# Design review: an antibody Fv against cytidine deaminase

The surface covered by this binder is a mixed one: greasy side chains from strands and the chain's start sit among acidic and basic residues. The target is cytidine deaminase, the enzyme that converts cytidine to uridine. The binder is an antibody Fv, with a heavy chain (H:) and a light chain (L:). All structures and binding outcomes here are computed predictions, not measurements.

Target sequence: MIIKLTELARSAHENSYSPYSRFRVGAALLAKSGRIYIGANFENSSFGAGSCAERVALGSALAAGEREFEAICVYADRTVTPCGICRQALSEFGDMAVICAGDDGGRREYMLSELLPAAFSDEALH

Starting binder: VH: EVQLVESGGGLVKPGGSLRLSCAASGYTYTSYYIHWVRQAPGKGLEWIGYIDPSNGETHYNEKFKTRFTISVDKAKNSAYLQMNSLRAEDTAVYYCTRFPFGLLSRQYWGQGTLVTVSS VL: DIQMTQSPSSLSASVGDRVTITCRASEDVDGDLAWYQQKPGKVPKLLIYDASFLQTGVPSRFSGTGSGTDYTLTISSLQPEDVATYFCQQTGTSSVTFGQGTKLEIK

Modelled complex:
Amino acid sequence: MIIKLTELARSAHENSYSPYSRFRVGAALLAKSGRIYIGANFENSSFGAGSCAERVALGSALAAGEREFEAICVYADRTVTPCGICRQALSEFGDMAVICAGDDGGRREYMLSELLPAAFSDEALH
Amino acid sequence: EVQLVESGGGLVKPGGSLRLSCAASGYTYTSYYIHWVRQAPGKGLEWIGYIDPSNGETHYNEKFKTRFTISVDKAKNSAYLQMNSLRAEDTAVYYCTRFPFGLLSRQYWGQGTLVTVSS
Amino acid sequence: DIQMTQSPSSLSASVGDRVTITCRASEDVDGDLAWYQQKPGKVPKLLIYDASFLQTGVPSRFSGTGSGTDYTLTISSLQPEDVATYFCQQTGTSSVTFGQGTKLEIK
């Protein structure tokens, strides 16, 4: 399964719209249903109007009714971890495996909770 | 630091029952799959089954499905292996191992607990 | 169930030798294959996961290759501390299977 997620994330990253940074990112998100949702980053000349690959994949999964996740693979031109905004967005739906890979041949594996040990939560609102 | 501790092993007569426990300390991940694996003296590793503690879903090696049951107590961060109708060939060291879905690199093993089935 | 067959069942080699151990699956396991080292009285230790990725802390003399049904563990230059039994493992969503093991000794 992890190899399949990585291949899908790699394929998605090739479709990135990143003319400003020239840094392509793809994501493949596995729901507990067994379905996989992909995303690629897209940039805008107004940077706030873009989105990361992880949030595109998450949005697609949520629109399909998914609420529970097993793993996400993030594939980029170089092996990177999700940004802080993407870590927080994913963490709303619990812990999951995070696989990071890139064209540099790198691979790193995390639990989301390891990347965001002091995540903002609804407990902090009460 | 994560530690897994199996307990409940011992000497039991053929036809008897035994419940093994696997307690985690230093770490509480509900997303870790919990597997039971056994190894008879001088023999190889044999997978018994696993449970997803988030939803209670189980999968078993068909060899054990009728006699062995895996369960969890999320509040105690513990997993259990209920073994019934024990036979001499069930004599082994029983390990629990935990890892996230698909992330073998994040696995944890207990030290094992010995079950001896003899008259 | 997927059967995993290791070759050889036992092996004797000298320090510095290149050692290979093979694992054949009864059906395609699509790279969901791991290798373990187990020393007497110890728990199994993961060496290789997803066919070819080296676990953190494992010496670089260990490597894994293969695809489909055929997989190989290689020790490029055998060391005295590599005396152990080696197991392959396939991991699926519904089943897990270990190979029967390969006992490695130093001449």
């Amino acid at each position: 399964m992890i190899i399949k997620l990585t291949e899908l994330a790699r394929s998605a990253h090739e479709n990135s719209y990143s003319p400003y940074s020239r840094f392509r990112v793809g994501a493949a998100l596995l729901a507990k249903s067994g379905r996989i949702y992909i995303g690629a980053n897209f940039e805008n000349s107004s940077f706030g109007a873009g989105s990361c690959a992880e949030r595109v994949a998450l949005g697609s999964a949520l629109a399909a009714g998914e609420r529970e996740f097993e793993a996400i693979c993030v594939y980029a031109d170089r092996t990177v971890t999700p940004c802080g905004i993407c870590r927080q967005a994913l963490s709303e739906f619990g812990d999951m495996a995070v696989i990071c890979a890139g064209d540099d041949g790198g691979r790193r594996e995390y639990m989301l909770s390891e990347l965001l040990p002091a995540a903002f939560s609804d407990e902090a609102l009460h | 630091e994560v530690q897994l501790v199996e307990s409940g092993g011992g000497l039991v007569k053929p036809g008897g029952s035994l419940r093994l426990s696997c307690a985690a300390s230093g770490y509480t991940y509900t997303s870790y799959y919990i597997h039971w694996v056994r190894q008879a003296p001088g023999k190889g590793l044999e997978w018994i089954g696993y449970i997803d503690p988030s939803n209670g879903e189980t999968h078993y090696n068909e060899k054990f499905k009728t006699r062995f049951t895996i369960s969890v107590d999320k509040a105690k961060n513990s997993a259990y292996l209920q073994m019934n109708s024990l036979r001499a060939e069930d004599t082994a060291v029983y390990y629990c191992t935990r890892f996230p879905f698909g992330l073998l690199s994040r696995q944890y093993w207990g030290q094992g607990t010995l079950v001896t089935v003899s008259s | 169930d997927i059967q995993m067959t290791q070759s050889p069942s036992s092996l004797s080699a000298s320090v510095g030798d290149r050692v290979t151990i093979t694992c054949r699956a009864s059906e395609d396991v699509d790279g969901d294959l791991a290798w373990y080292q187990q020393k007497p009285g110890k728990v199994p230790k993961l060496l290789i996961y997803d066919a070819s990725f080296l676990q953190t802390g494992v010496p670089s003399r260990f490597s894994g290759t293969g695809s489909g049904t055929d997989y190989t563990l290689t020790i490029s230059s055998l060391q005295p501390e590599d005396v152990a039994t080696y197991f392959c493992q396939q991991t699926g969503t519904s089943s897990v299977t270990f190979g029967q093991g390969t006992k490695l000794e130093i001449k």

Numbering runs sequentially along each chain, not by an antibody scheme. In the starting model, the third heavy-chain loop (CDR-H3) supplied much of the contact. H:Phe101 and H:Leu103 packed on the target, while H:Arg106 paired with target Glu114. H:Asp52 paired with target Lys32, and L:Asp50 with target Arg107. Each variant below was built on the incumbent, the best design so far.

## 1. H:Tyr33 to Glu

The H:Tyr33 to Glu form of the binder was predicted to grip the target far less tightly than the starting design, which remained the incumbent. H:Tyr33, in CDR-H1, had hydrogen-bonded to target Glu70. The model gave no reliable placement for the glutamate. A likely reason is charge: the mutation set one acid facing another.

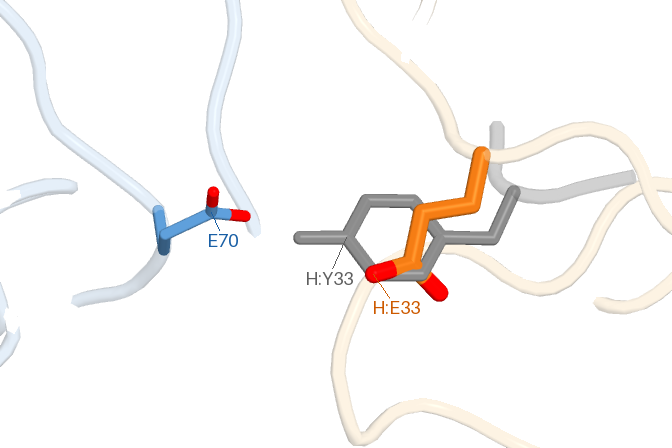
Close-up of H:Tyr33 to Glu, with the old side chain in gray, the new one in orange and target Glu70 in blue. Dashes in these pictures mark polar contacts in a single prediction; the description keeps to bonds found in a majority of the models.

## 2. H:Thr30 to Asn

The entry for H:Thr30 to Asn listed its predicted effect on binding as favorable, and the variant became the incumbent. Position 30 is in CDR-H1. Neither the threonine nor the asparagine held a lasting contact with the target, so the contacts do not explain the gain. Both side chains are polar, and the mutation left the charge unchanged.

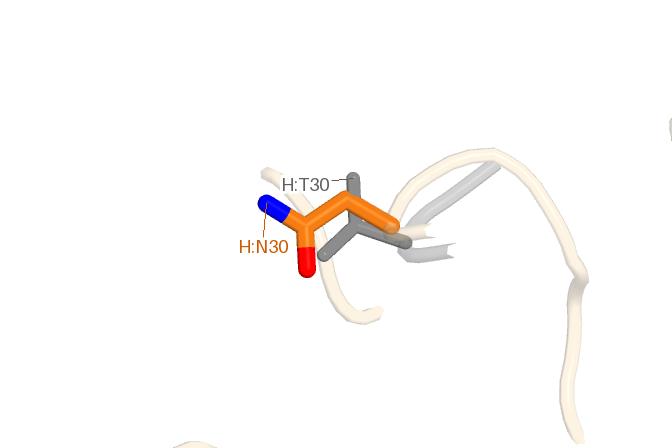
Close-up of H:Thr30 to Asn, where no target residue lies close enough to be drawn.

## 3. H:Tyr27 to Thr with H:Phe101 to Asn

Under this double variant, interaction with the target was predicted to be disfavoured relative to the incumbent, which stayed in place. H:Tyr27, in CDR-H1, had no steady contact before or after. In CDR-H3, H:Phe101 had packed on target Met1, Leu30 and Glu70; the asparagine kept only Glu70. Elsewhere, L:Tyr49 gained packing on target Glu109, but H:Ser31 lost a hydrogen bond to target Asp95 and H:Leu103 lost target Ile99. Swapping a large aromatic ring for a small polar group probably cost greasy contact, though the two mutations were not separated.

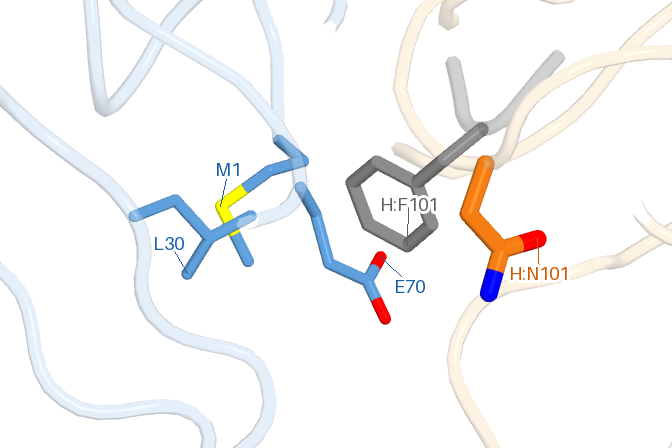
Close-up of H:Phe101 to Asn, with target Met1, Leu30 and Glu70.

## 4. H:Ser54 to Glu with L:Asp32 to Lys

Predicted affinity class for H:Ser54 to Glu with L:Asp32 to Lys: severely compromised, so the incumbent stood. H:Ser54, in CDR-H2, had only grazed target Lys32. L:Asp32, in CDR-L1, had hydrogen-bonded through its side chain to the backbone of target Met1. Neither replacement could be placed with confidence. An acid near target Lys32 looks reasonable on charge alone, so the contacts do not explain the size of the loss; the long, positively charged lysine may have fitted poorly beside Met1.

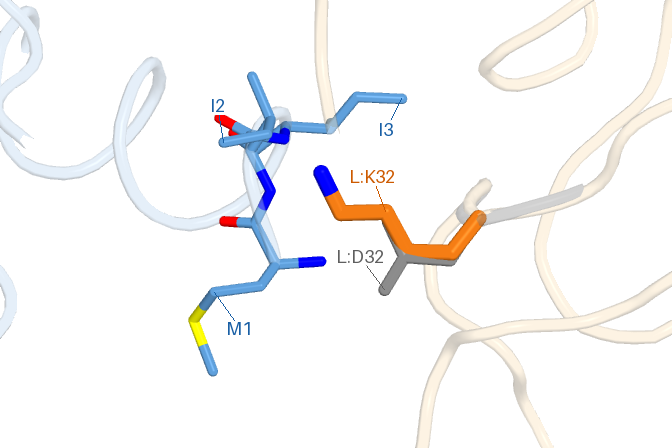
Close-up of L:Asp32 to Lys, laid onto the earlier design's pose, with target Met1, Ile2 and Ile3.

## 5. H:Tyr29 to Trp with H:Ser105 to Tyr

H:Tyr29 to Trp with H:Ser105 to Tyr was evaluated for its effect on binding to the target, and the computed call was strongly unfavorable. The incumbent was kept. H:Tyr29, in CDR-H1, had made only light contact with target Asp95, Ser113 and Glu114. H:Ser105, in CDR-H3, had hydrogen-bonded to target Glu109. The new side chains had no dependable position in the model. Tyrosine is much bulkier than serine, and crowding at position 105 is a plausible cause, but the tryptophan may have contributed.

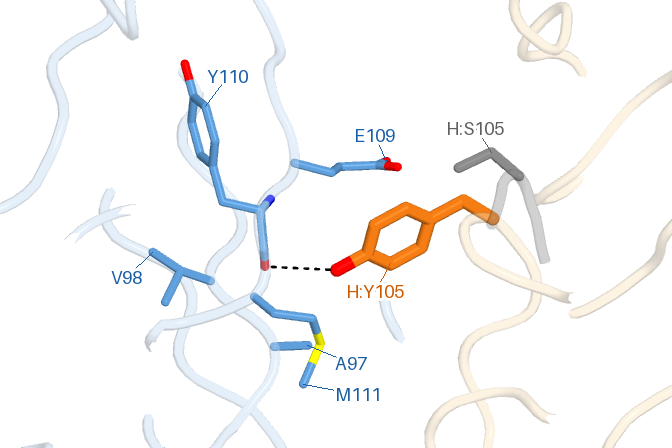
Close-up of H:Ser105 to Tyr, with target Ala97, Val98, Glu109, Tyr110 and Met111.

## 6. H:Asp52 to Tyr with L:Phe53 to Asn

H:Asp52 to Tyr with L:Phe53 to Asn was predicted to weaken binding to the target severely, and the incumbent was unchanged. In CDR-H2, H:Asp52 had formed a salt bridge with target Lys32, despite lying near the like-charged target Glu70. In CDR-L2, L:Phe53 had packed on target Arg107. The variant's interface could not be modelled reliably. Losing the negative charge opposite Lys32 may have hurt, but the share owed to each mutation is unknown.

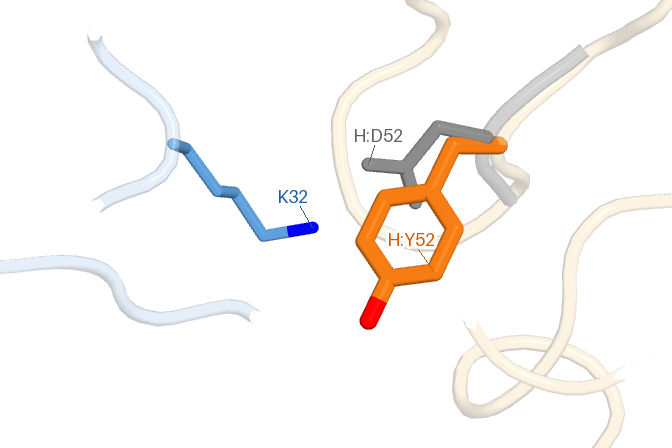
Close-up of H:Asp52 to Tyr, laid onto the earlier design's pose, with target Lys32.

## 7. H:Ser105 to Ala with H:Arg106 to Glu

The H:Ser105 to Ala, H:Arg106 to Glu form of the binder was predicted to grip the target far less tightly than the incumbent, which was retained. Both positions are in CDR-H3. H:Ser105 had hydrogen-bonded to target Glu109. H:Arg106 had bonded to the backbone of Glu109 and formed a salt bridge with target Glu114. The new contacts could not be read with any assurance. Reversing the charge at 106 beside acidic residues is the likeliest problem, though alanine also removed a polar group.

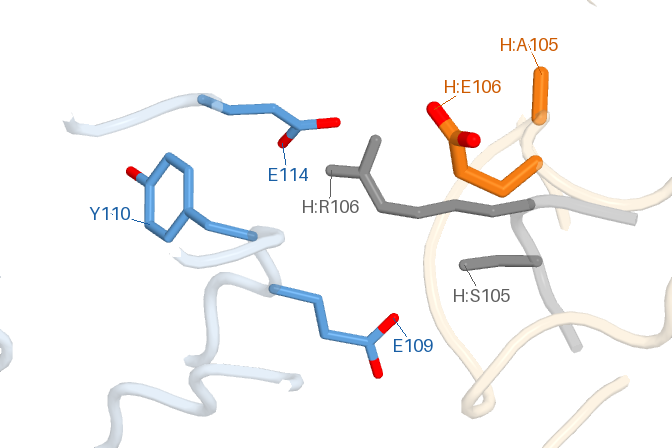
Close-up of H:Arg106 to Glu and H:Ser105 to Ala, laid onto the earlier design's pose, with target Glu109, Tyr110 and Glu114.

## 8. H:Gly102 to Met with L:Phe53 to Trp

The entry for H:Gly102 to Met with L:Phe53 to Trp listed its predicted effect on binding as null, and the incumbent was not replaced. H:Gly102, in CDR-H3, had come only marginally near target Ile2; the methionine packed on target Met1. L:Trp53 still packed on target Arg107, as the phenylalanine had. One aromatic ring replacing another plausibly preserved that contact, while the added methionine packing brought no net predicted gain.

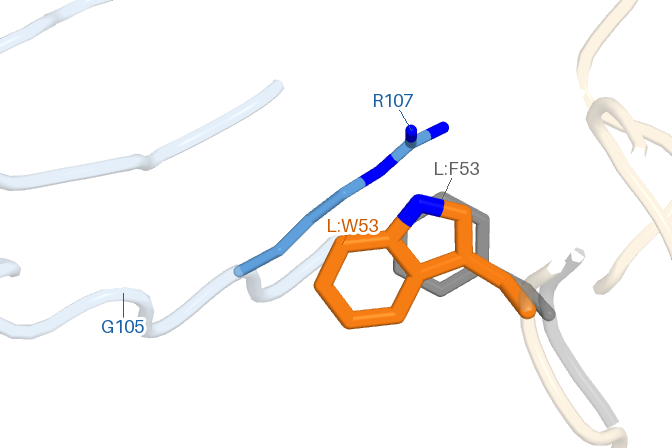
Close-up of L:Phe53 to Trp, with target Gly105 and Arg107.

## 9. L:Tyr49 to Ser with L:Phe53 to Gln

Under this double variant, interaction with the target was predicted to be disfavoured, and the incumbent held. L:Tyr49, a framework residue, had lightly touched target Glu109, and the serine lost that touch. L:Gln53 still packed on target Arg107. H:Ser54 gained a hydrogen bond to target Lys32, while H:Ser31 lost its bond to target Asp95. The loss of two aromatic rings may have thinned the light chain's contact.

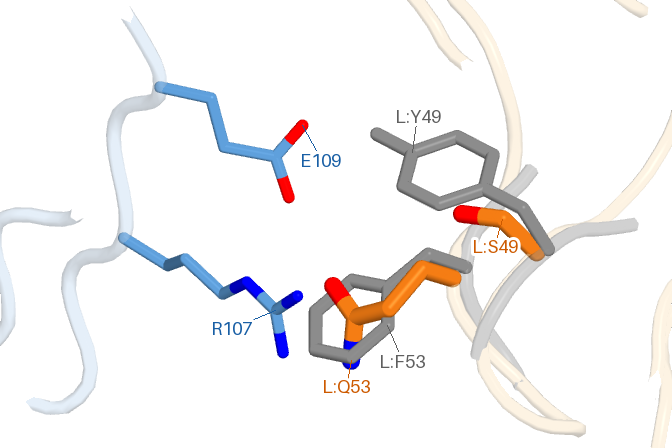
Close-up of L:Phe53 to Gln and L:Tyr49 to Ser, with target Arg107 and Glu109.

## 10. H:Phe101 to Ile

Predicted affinity class for H:Phe101 to Ile: compromised, so the incumbent remained. The phenylalanine had packed on target Met1, Leu30 and Glu70; the isoleucine only brushed Glu70 and Ala97. H:Tyr32 and H:Leu103 gained packing on target Met111, and L:Tyr49 gained a hydrogen bond to target Glu109, yet the prediction still fell. Isoleucine is greasy but smaller and not aromatic, so the reach of the ring probably mattered.

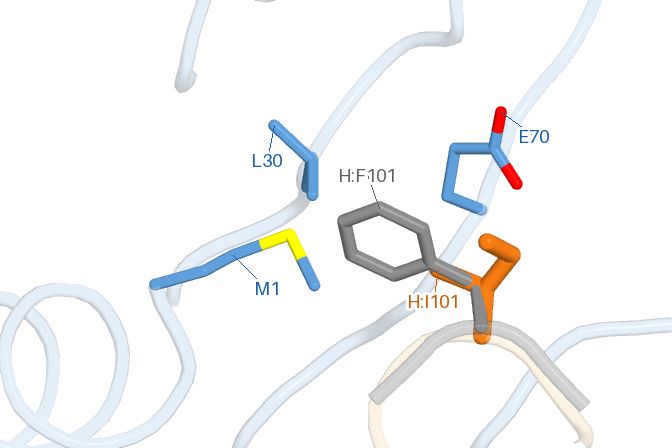
Close-up of H:Phe101 to Ile, with target Met1, Leu30 and Glu70.

## 11. H:Tyr32 to Arg with H:Gly102 to Ile

H:Tyr32 to Arg with H:Gly102 to Ile was evaluated for its effect on binding to the target, and the computed call was strongly favorable. It became the incumbent. H:Tyr32, in CDR-H1, had barely met target Met111. The arginine formed salt bridges with target Glu68 and Glu70, bonded to the backbone of Phe69 and packed on Asp95, despite lying near target Lys32. H:Ile102 packed on target Met1, Ile2, Leu30, Ala71 and Ala97, where glycine had offered almost nothing.

The binder also shifted on the target, and H:Asp52 lost its salt bridge with target Lys32. Opposite charges and new greasy packing plausibly outweighed such losses, but the mutations' shares cannot be separated.

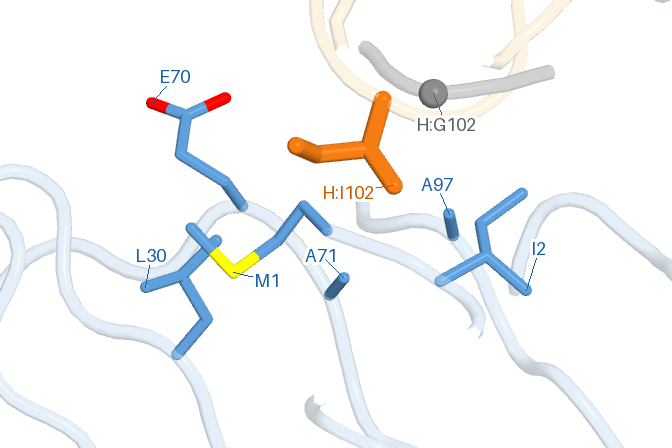
Close-up of H:Gly102 to Ile, with target Met1, Ile2, Leu30, Glu70, Ala71 and Ala97.

## 12. H:Glu57 to Ile

H:Glu57 to Ile was predicted to weaken binding to the target, and the incumbent stayed. H:Glu57, in CDR-H2, had formed a salt bridge with target Lys32, though it also sat near the like-charged target Glu68. The isoleucine held no steady contact. H:Asp52 regained a salt bridge with Lys32, but H:Arg32 lost its pairing with Glu68. An uncharged side chain could not replace the glutamate's attraction to Lys32, which probably explains the decline.

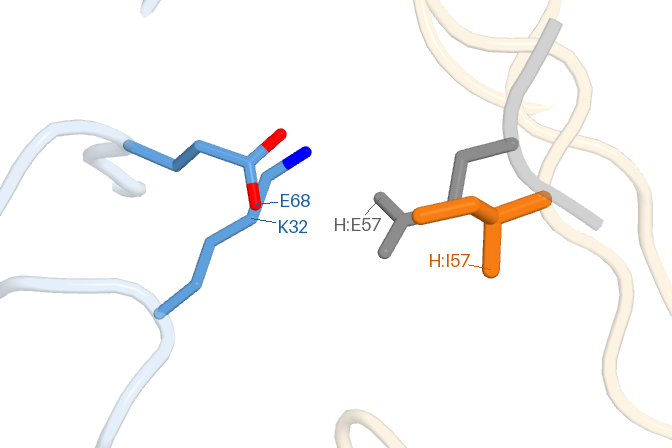
Close-up of H:Glu57 to Ile, with target Lys32 and Glu68.

## 13. H:Tyr50 to Glu with L:Ser52 to Met

The H:Tyr50 to Glu, L:Ser52 to Met form of the binder was predicted to grip the target less tightly than the incumbent, which was kept. H:Tyr50, in CDR-H2, had skimmed target Lys32; the glutamate made no steady contact. In CDR-L2, L:Met52 packed on target Ile3, which the serine had scarcely reached. H:Asp52 gained a salt bridge with Lys32, but H:Arg32 lost its pairing with Glu68 and H:Ile102 its packing on Ala97. Those losses may account for the result, but neither mutation can be singled out.

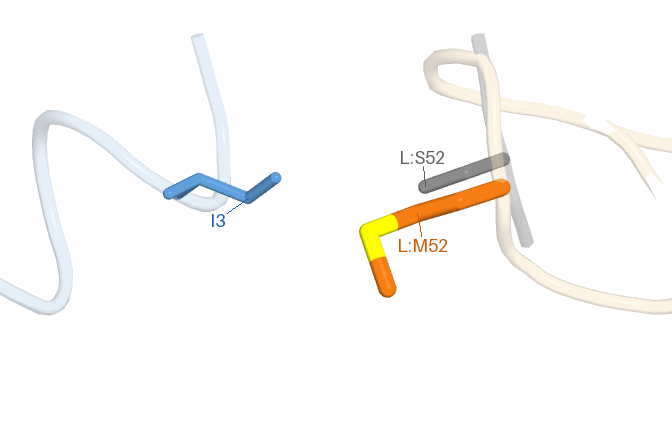
Close-up of L:Ser52 to Met, with target Ile3.

## 14. L:Asp32 to Ser

The entry for L:Asp32 to Ser listed its predicted effect on binding as favorable, and the variant became the incumbent. The aspartate had hydrogen-bonded to the backbone of target Met1; the smaller, uncharged serine made only slight contact there. L:Asp50 gained packing on Met1, while H:Arg32 lost its salt bridge with target Glu68. On balance, these changes do not clearly explain the improvement.

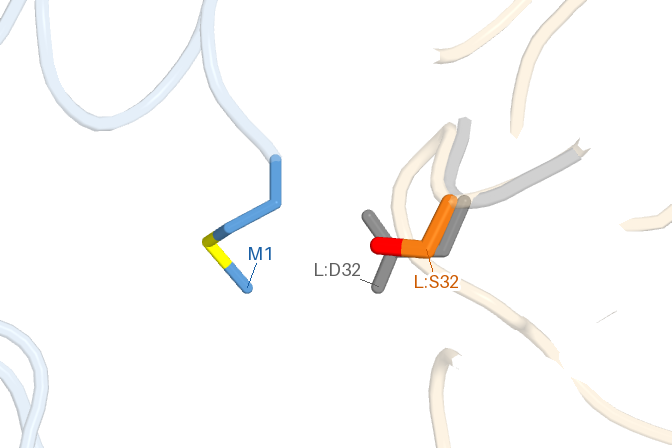
Close-up of L:Asp32 to Ser, with target Met1.

## The best design

The L:Asp32 to Ser variant finished as the overall best, with predicted binding far better than the start. It carried H:Thr30 to Asn, H:Tyr32 to Arg, H:Gly102 to Ile and L:Asp32 to Ser.

Final binder: VH: EVQLVESGGGLVKPGGSLRLSCAASGYTYNSRYIHWVRQAPGKGLEWIGYIDPSNGETHYNEKFKTRFTISVDKAKNSAYLQMNSLRAEDTAVYYCTRFPFILLSRQYWGQGTLVTVSS VL: DIQMTQSPSSLSASVGDRVTITCRASEDVDGSLAWYQQKPGKVPKLLIYDASFLQTGVPSRFSGTGSGTDYTLTISSLQPEDVATYFCQQTGTSSVTFGQGTKLEIK

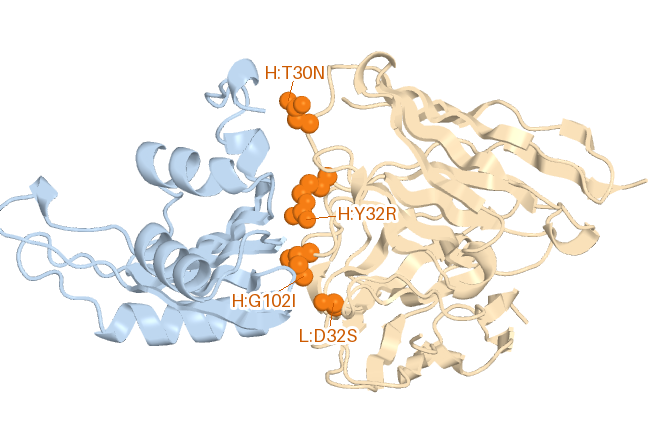
The whole final complex, with the target in pale blue, the binder in pale orange and the side chains that differ from the start as orange spheres.

## What this target wants from a binder

The predictions favored matching charges around a greasy centre. Near target Glu70, they favored tyrosine at H:33 and arginine at H:32, although the arginine was tested only alongside H:Ile102. Near target Lys32, they favored keeping glutamate at H:57. Aspartate at H:52 also looked worth keeping, but its only replacement came with another mutation.

In CDR-H3, H:101 favored phenylalanine: isoleucine alone was worse, as was asparagine in a pair. At H:102, isoleucine packed broadly and belonged to a large gain, while methionine in a different pair brought none. Serine at H:105 and arginine at H:106 were best left alone, since their replacements fell in paired variants.

On the light chain, an aromatic residue at L:53 appeared safest, and serine at L:32 was favored over aspartate. Asparagine at H:30 helped without a visible contact.

The main things to avoid were an acid at H:33 and, less certainly, an acid at H:106 or a bulky side chain at H:105. Added contact alone was a poor guide: several variants gained packing or hydrogen bonds and still fell behind.